The target is a Hint domain-containing protein from Paracoccaceae, and the sequence shown may cover only one domain of it. Its binding site, a patch of loop and helical residues, faces a 94-residue minibinder with two helices.

Target sequence: MPTQTLDAATGIALGTWVMTLQGALPVEFLAAGDRVITRSGARVLRGITVSVLRDVDVVEVAPGALGHDRPERQLQLPAGQKVLVRDWRAQALYGAREAMVPVARLVDGEFLRETRAAELRLFRLVFDAPEVIYADGVELICQPEQVTA

Starting binder sequence: NEEIERHIEQLKEDLEEFDEEFEEEADELREQLGELREELEEDGGDEEIRRAIRELQRKLKRLIRFHKFSRRLQIKFIGELEEELEEEERRRRR

The two are predicted to dock like this:
């Protein structure tokens, strides 16, 4: 009867570079109080949640796979992570100029490939409100953390 | 039917724009490469300039590969919508 789908893993992997007021920094170097660059401007990072997941679906994103020359280097994202898409895929899939799309929906077998990671250390950035950050040049949504019972 | 026809028209327009944007971006990268190659000859093989050239060459290669693949996907998607429209029109004649 409950049709509750377990939340797909979200967040950014160890070693991902996040744009901040001090320039791009590896996510593992961030701490509460840091000023992270978002689409809404610089925002204060309230906290970071770190999880170690095993046997998790990931999408490997080749350089340039999301249009507009993004990302500049290969990026690994958990399958449920939403990214901002501003090219033909937003129009084709959603009838819109841009859309927040779970990266798994963008798998195409060549530039976005689904695979399975034995282990993944994920960082979820916590802000006062939903924010879109720049991770290796890719716009990723970070939503306020929701606690599942 | 009218919604599917409108969607097909928009996607075809988007494809034309995609091709135009690709040509503009590719031409810009080629121009930048030309400028860097002239600079390299003047500065006697500066390693920073060589690195910049290699980066632009990689970027251009990725752009071309991405455009070719993405164009194919867009054409395939449009074709699928056109088949859906044709099938819907057959059902309405019944």
């Amino acid at each position: 009867m409950p049709t509750q789908t377990l939340d797909a893993a979200t967040g950014i992997a160890l070693g991902t570079w996040v744009m901040t007021l001090q320039g791009a920094l590896p996510v593992e170097f961030l701490a509460a109080g840091d000023r992270v660059i978002t689409r809404s401007g610089a925002r204060v990072l309230r906290g970071i949640t770190v999880s170690v997941l095993r046997d998790v679906d990931v999408v490997e994103v080749a350089p340039g796979a999301l249009g507009h020359d993004r990302p500049e280097r290969q990026l690994q994202l958990p399958a449920g992570q939403k990214v901002l898409v501003r090219d033909w895929r937003a129009q084709a899939l959603y009838g819109a100029r841009e859309a927040m799309v779970p990266v798994a929906r963008l798998v195409d077998g060549e530039f976005l490939r689904e695979t399975r990671a034995a282990e993944l250390r994920l960082f979820r950035l916590v802000f006062d409100a939903p924010e879109v950050i720049y991770a290796d040049g890719v716009e990723l949504i970070c939503q306020p953390e929701q606690v599942t019972a | 039917n009218e919604e599917i026809e409108r969607h097909i028209e928009q996607l075809k327009e988007d494809l034309e724009e995609f091709d135009e944007e690709f040509e503009e971006e590719a031409d810009e990268l080629r121009e930048q490469l030309g400028e860097l190659r002239e600079e390299l000859e003047e500065d006697g093989g500066d390693e920073e300039i060589r690195r910049a050239i290699r980066e632009l060459q990689r970027k251009l290669k990725r752009l071309i590969r991405f455009h070719k693949f993405s164009r194919r996907l867009q054409i395939k998607f449009i074709g699928e919508l056109e088949e859906e429209l044709e099938e819907e029109e057959r059902r309405r004649r019944r």

The site's helical part comprises target Trp88, Arg89, Gln91 and Ala92, and its loops supply Pro63, Gly64, Ala65, His68, Asp69, Asp108, Glu110 and Phe111. All structures and outcomes here are computed, and none has been confirmed by experiment.

## Round 1: F66Q and F77M

Both substitutions lie in binder helix 2, where Phe66 rests against target Ala65, Gly67 and Phe111, and Phe77 against target Ala92. The variant is predicted to bind about as well as the starting design, which remains the running best.

Gln66 hydrogen-bonds to the backbone of target Pro63 and touches Gly64 and Phe111, while Met77 reaches target Ala92 and Leu93. These contacts, with new ones from binder Phe18, Arg62 and Ser70, may offset the lost aromatic packing.

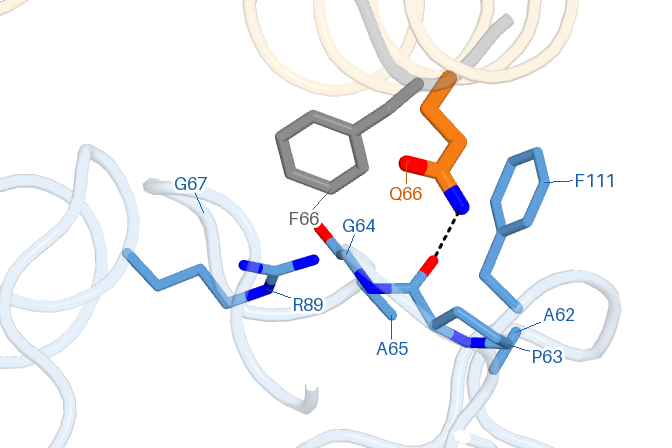
F66Q is shown with the old side chain in gray, the new one in orange and target residues, including Pro63, Gly64 and Phe111, in blue. These views use one predicted model apiece and draw its polar contacts as dashes; some don't hold up in repeat predictions, and the text doesn't count them.

## Round 2: L40A and R65K

Binder Leu40 in helix 1 has no lasting target contact, whereas Arg65 in helix 2 forms a salt bridge with target Glu110 and leans on Phe111. Predicted binding is essentially unchanged, and neither substitution is kept. Lys65 preserves both interactions, suggesting that either long, positive side chain suits this spot.

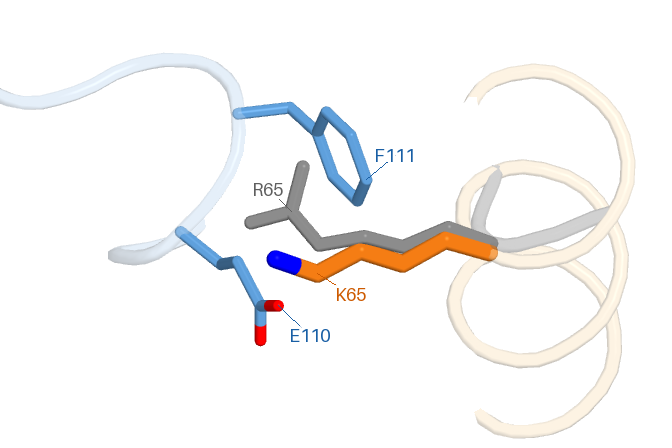
R65K is shown beside target Glu110 and Phe111.

## Round 3: H7Q and E25Y

In binder helix 1, His7 only grazes target Gln91 and Ala92, and Glu25 makes no consistent contact. This pair yields a better predicted binder, which becomes the running best.

Gln7 hydrogen-bonds to the backbone of target Ala92, Tyr25 to target Asp69, and the unchanged binder Ser70 to target Trp88. Replacing an acid with a hydrogen-bond donor near Asp69 plausibly helps, although the effects of the two substitutions cannot be separated.

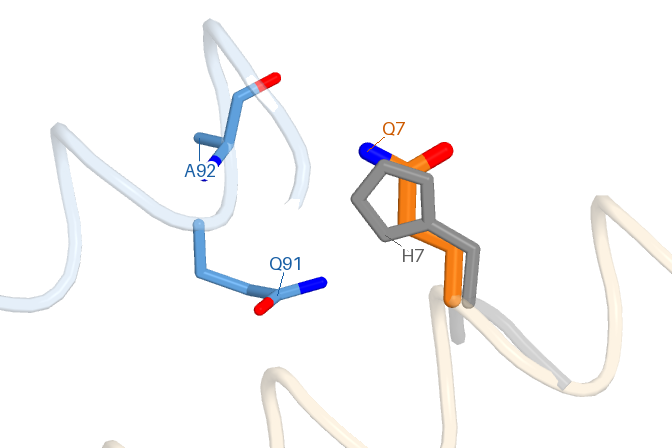
H7Q is shown beside target Gln91 and Ala92.

## Round 4: E21D and Q74M

Binder Glu21 in helix 1 brushes target His68, and Gln74 in helix 2 lies against target Trp88. The variant is predicted to bind much like the running best and is set aside. Asp21 makes no steady contact, and binder Ser70 loses its hydrogen bond to Trp88. Met74 still meets that ring, so its similar length may let it stand in for glutamine.

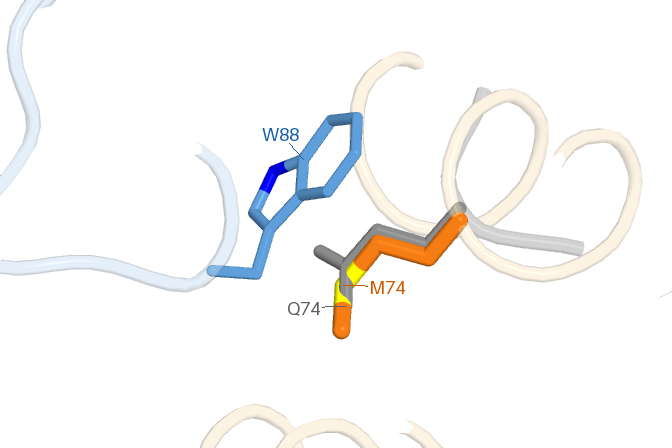
Q74M is shown with target Trp88.

## Round 5: L11W and R62D

Binder Leu11 in helix 1 sits against target Gln91 and Ala92, while Arg62 in helix 2 contacts target Pro63. With both replaced, the design is predicted to bind far worse and is dropped.

It cannot be placed reliably on the target, so its contacts are unknown. Tryptophan may be too bulky beside the target helix, and aspartate may be repelled by nearby target Asp69.

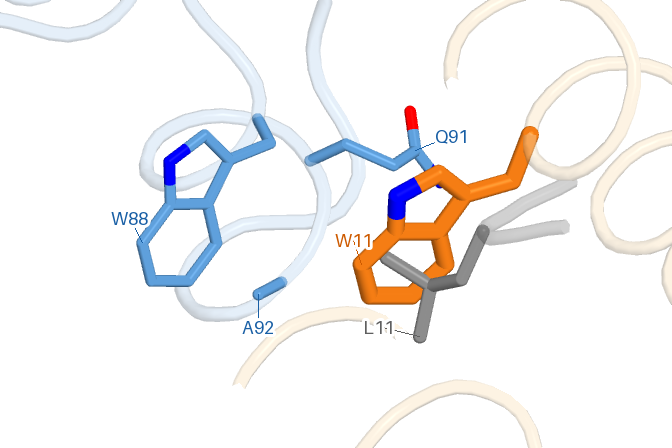
L11W is shown with target Trp88, Gln91 and Ala92.

## Round 6: F66I and S70Q

These binder positions lie a turn apart in helix 2, with Phe66 covering target Ala65, Gly67 and Phe111 and Ser70 hydrogen-bonding to target Trp88. The variant is predicted to bind more tightly, and both substitutions join the running best.

Ile66 fits against target Gly64, Ala65 and Phe111, and Gln70 hydrogen-bonds to the Ala65 backbone. Binder Phe18 and Tyr25 gain packing against target Trp88 and His68, respectively. Binder Arg62 gains a hydrogen bond to the target Pro63 backbone, while Gln7 loses its bond to target Ala92. A smaller residue at 66 may give the longer glutamine room to reach the loop, but the gain belongs to the pair.

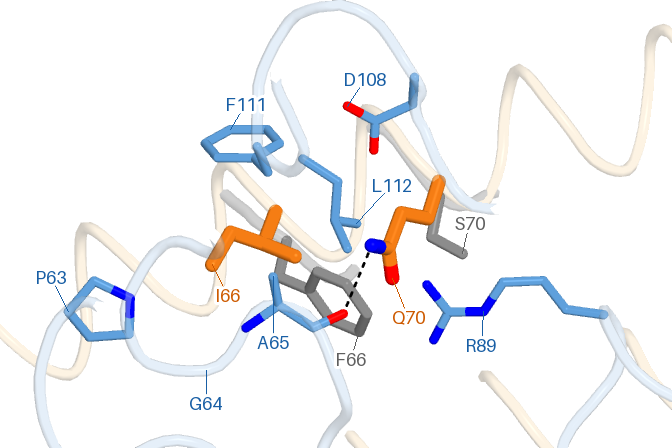
F66I and S70Q are shown among target residues including Gly64, Ala65 and Phe111.

## Round 7: R62I and F69L

Binder Arg62 touches target Pro63 and bonds to its backbone, and Phe69, also in helix 2, spans target Asp108, Glu110 and Phe111. The result is a far poorer predicted binder, so the running best stands.

No dependable binding geometry emerges. Leucine may cover the Phe111 loop less well than a flat aromatic ring, and the isoleucine side chain cannot form hydrogen bonds, so either change could contribute.

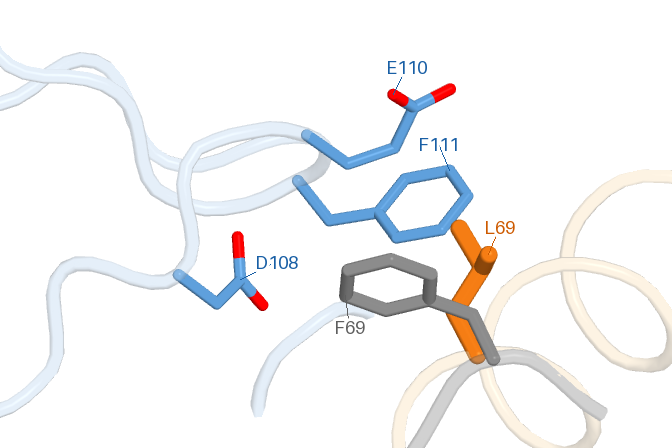
F69L is shown near target Asp108, Glu110 and Phe111, with the variant laid onto the earlier design's pose.

## Round 8: Y25Q and R62S

Binder Tyr25 lies against target His68 and hydrogen-bonds to Asp69, while binder Arg62 engages target Pro63. The variant is a comparable predicted binder and is not carried forward.

Gln25 and Ser62 only skim those same partners. The thinner contacts do not explain the unchanged outcome, which suggests that neither Tyr25 nor Arg62 is indispensable here and makes F69L the likelier problem in round 7.

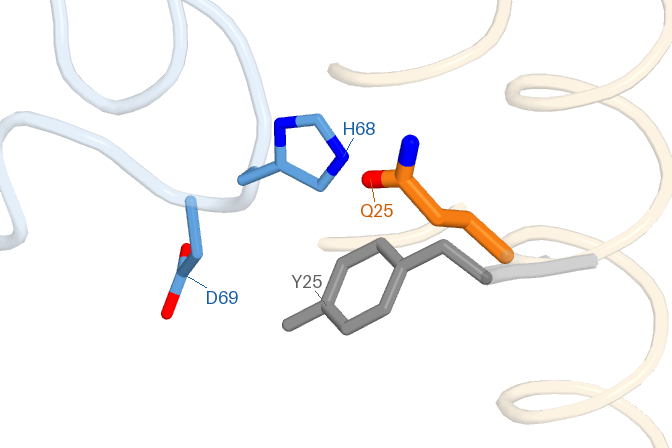
Y25Q is shown beside target His68 and Asp69.

## Round 9: F18L and F69Y

Binder Phe18 in helix 1 contacts target Trp88, and Phe69 lies across target Asp108, Glu110 and Phe111. This design is predicted to bind far more weakly and is discarded.

Its placement on the target is uncertain. The added hydroxyl of Tyr69 may fit poorly against the loop, or Leu18 may offer Trp88 too little surface.

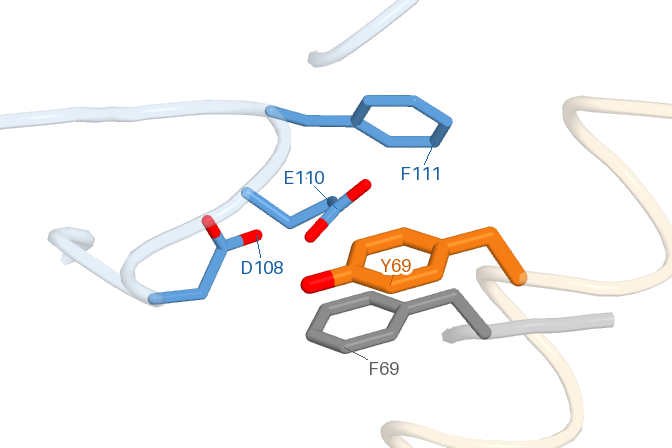
F69Y is shown with target Asp108, Glu110 and Phe111.

## Round 10: K59E, R65Y and Q74E

Along binder helix 2, Lys59 forms a salt bridge with target Asp69, Arg65 pairs with target Glu110 and touches Phe111, and Gln74 meets target Trp88. Together the substitutions give a much poorer predicted binder, and none is kept.

No trustworthy complex is obtained, but electrostatics offers a likely explanation. The binder loses two positive charges and gains two negative ones while facing acidic target loops.

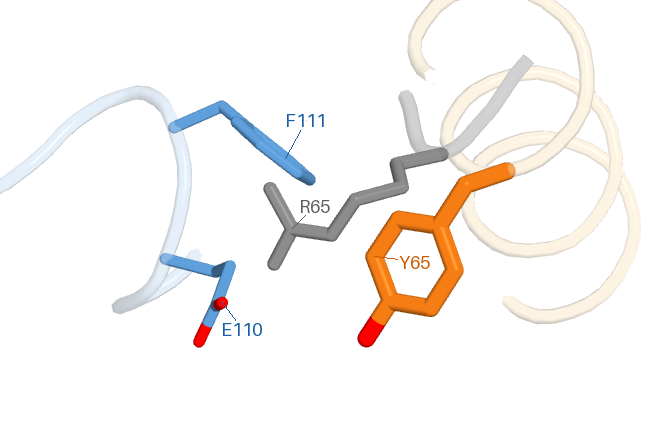
R65Y is shown near target Glu110 and Phe111, with the variant overlaid on the earlier design's pose.

## Round 11: Q10L, E21D and L56V

In binder helix 1, Gln10 contacts target Gln91 and Glu21 grazes target His68, while Leu56 in helix 2 has no regular target partner. The variant is predicted to bind better and becomes the running best.

The new side chains keep much the same contacts, which leaves the source of the gain unclear. Binder Arg62 trades its hydrogen bond to target Pro63 for a salt bridge with Asp69, and binder Ile66 loses contact with target Ala65. That salt bridge or the more hydrophobic surface of Leu10 may help.

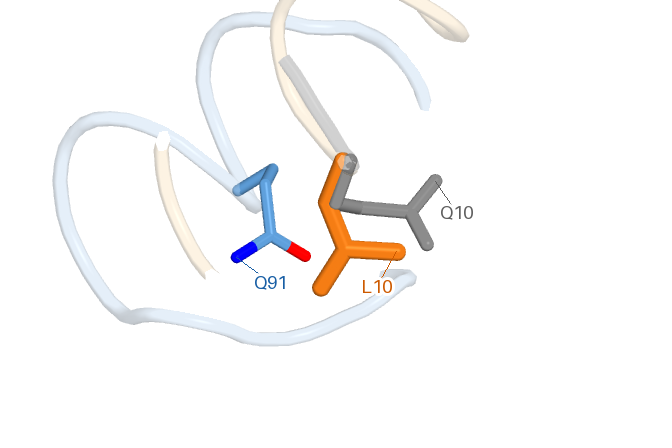
Q10L is shown beside target Gln91.

## Round 12: E42R, D43N and G44P

Binder Glu42 and Asp43 end helix 1 and Gly44 lies in the following loop, all without steady target contact. Predicted binding stays about level, and the running best is retained. The replacements also sit away from the target, which probably explains why the changes in charge and flexibility matter little.

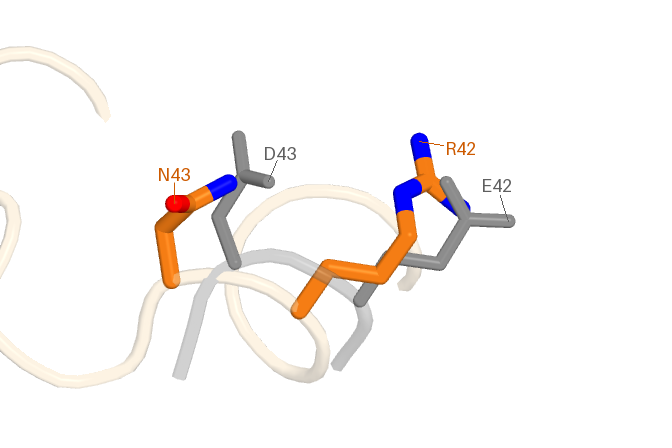
E42R and D43N are shown, with no target residue close enough to be drawn.

## Round 13: Q74M and R94Q

Binder Gln74 rests on target Trp88, and the C-terminal Arg94 has no stable contact. The variant is predicted to bind about equally well and is not adopted. Met74 maintains contact with Trp88, although binder Phe18 loses it. As in round 4, a more hydrophobic residue at 74 appears to offer no net advantage.

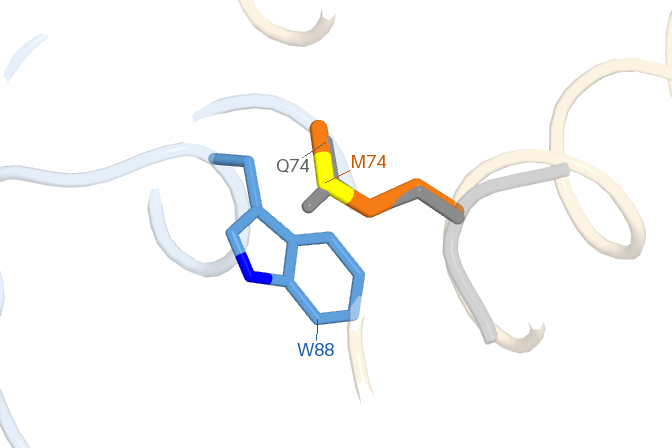
Q74M is shown against target Trp88.

## Round 14: Y25Q and I66Y

Binder Tyr25 lies against target His68 and Asp69 and hydrogen-bonds to the latter, while Ile66 contacts target Gly64 and Phe111. The design is predicted to bind far worse, leaving the running best in place.

Gln25 makes no lasting contact, and Tyr66 meets target Ala65 and Phe111. Binder Gln70 switches its hydrogen bond from target Ala65 to Trp88, Phe18 leaves target Trp88, and Lys59 loses its salt bridge with target Asp69. Since Y25Q is tolerated in round 8, though in a different background, I66Y is the likelier cause. Earlier designs accommodate Phe66 alongside Ser70, so the trouble may be the extra hydroxyl or crowding beside Gln70.

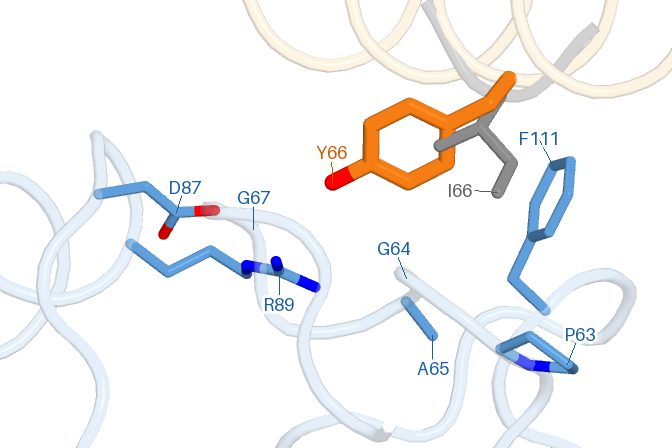
I66Y is shown among target residues including Gly64, Ala65 and Phe111.

## Round 15: L11Y and F69L

Binder Leu11 contacts target Gln91 and Ala92, and Phe69 covers target Asp108, Glu110 and Phe111. The variant is predicted to bind much more weakly and is not kept.

Its bound arrangement is unresolved. A large ring at 11 and a leucine at 69 each recur from earlier poor predicted binders, so crowding at one position and lost packing at the other are both plausible.

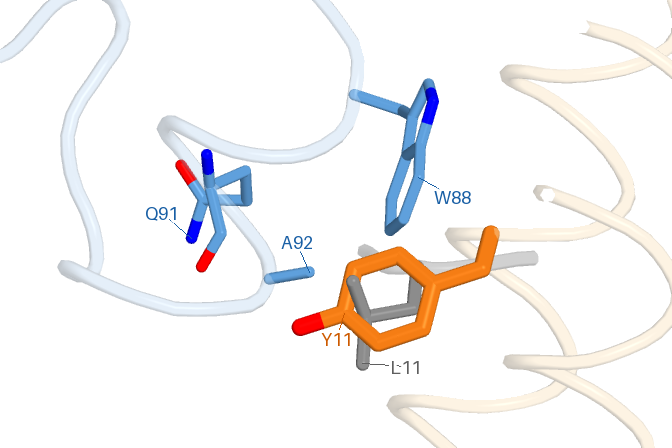
L11Y is shown with target Trp88, Gln91 and Ala92.

## The overall best design

The round 11 design is the overall best and is predicted to bind far better than the start, with a confidently modelled interface. It carries H7Q, Q10L, E21D, E25Y, L56V, F66I and S70Q.

Final binder sequence: NEEIERQIELLKEDLEEFDEDFEEYADELREQLGELREELEEDGGDEEIRRAIREVQRKLKRLIRIHKFQRRLQIKFIGELEEELEEEERRRRR

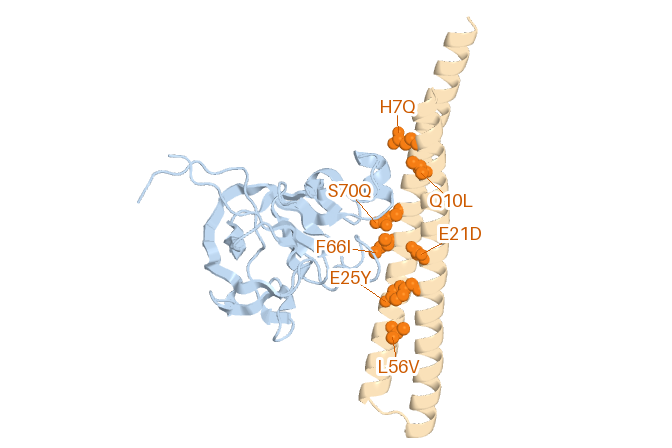
The final complex is shown with the target in pale blue, the binder in pale orange and side chains that differ from the start as orange spheres.

## What the target wants from a binder

The predictions favor a closely fitted hydrophobic center flanked by positive charge. Binder Phe69 covers the target Phe111 loop, and a compact Ile66 works in combination with Gln70, which bonds to the target Ala65 backbone. Binder Lys59 and Arg62 complement target Asp69, although Arg62 appears replaceable by serine, and either arginine or lysine at 65 pairs with target Glu110.

Against the target helix, the favored design places Leu10 and Leu11 on Gln91, and Leu11 and Phe77 on Ala92. Binder Asp14, Phe18, Gln70, Leu73 and Gln74 surround target Trp88, with methionine an equivalent choice at 74. Binder Tyr25 offers target Asp69 a hydrogen bond that seems optional.

The predictions disfavor designs with large aromatics at binder position 11, tyrosine at 66, replacements for Phe69, or acids in place of the basic residues facing the target loops. Each of these occurs only alongside other substitutions, so its individual cost is an inference.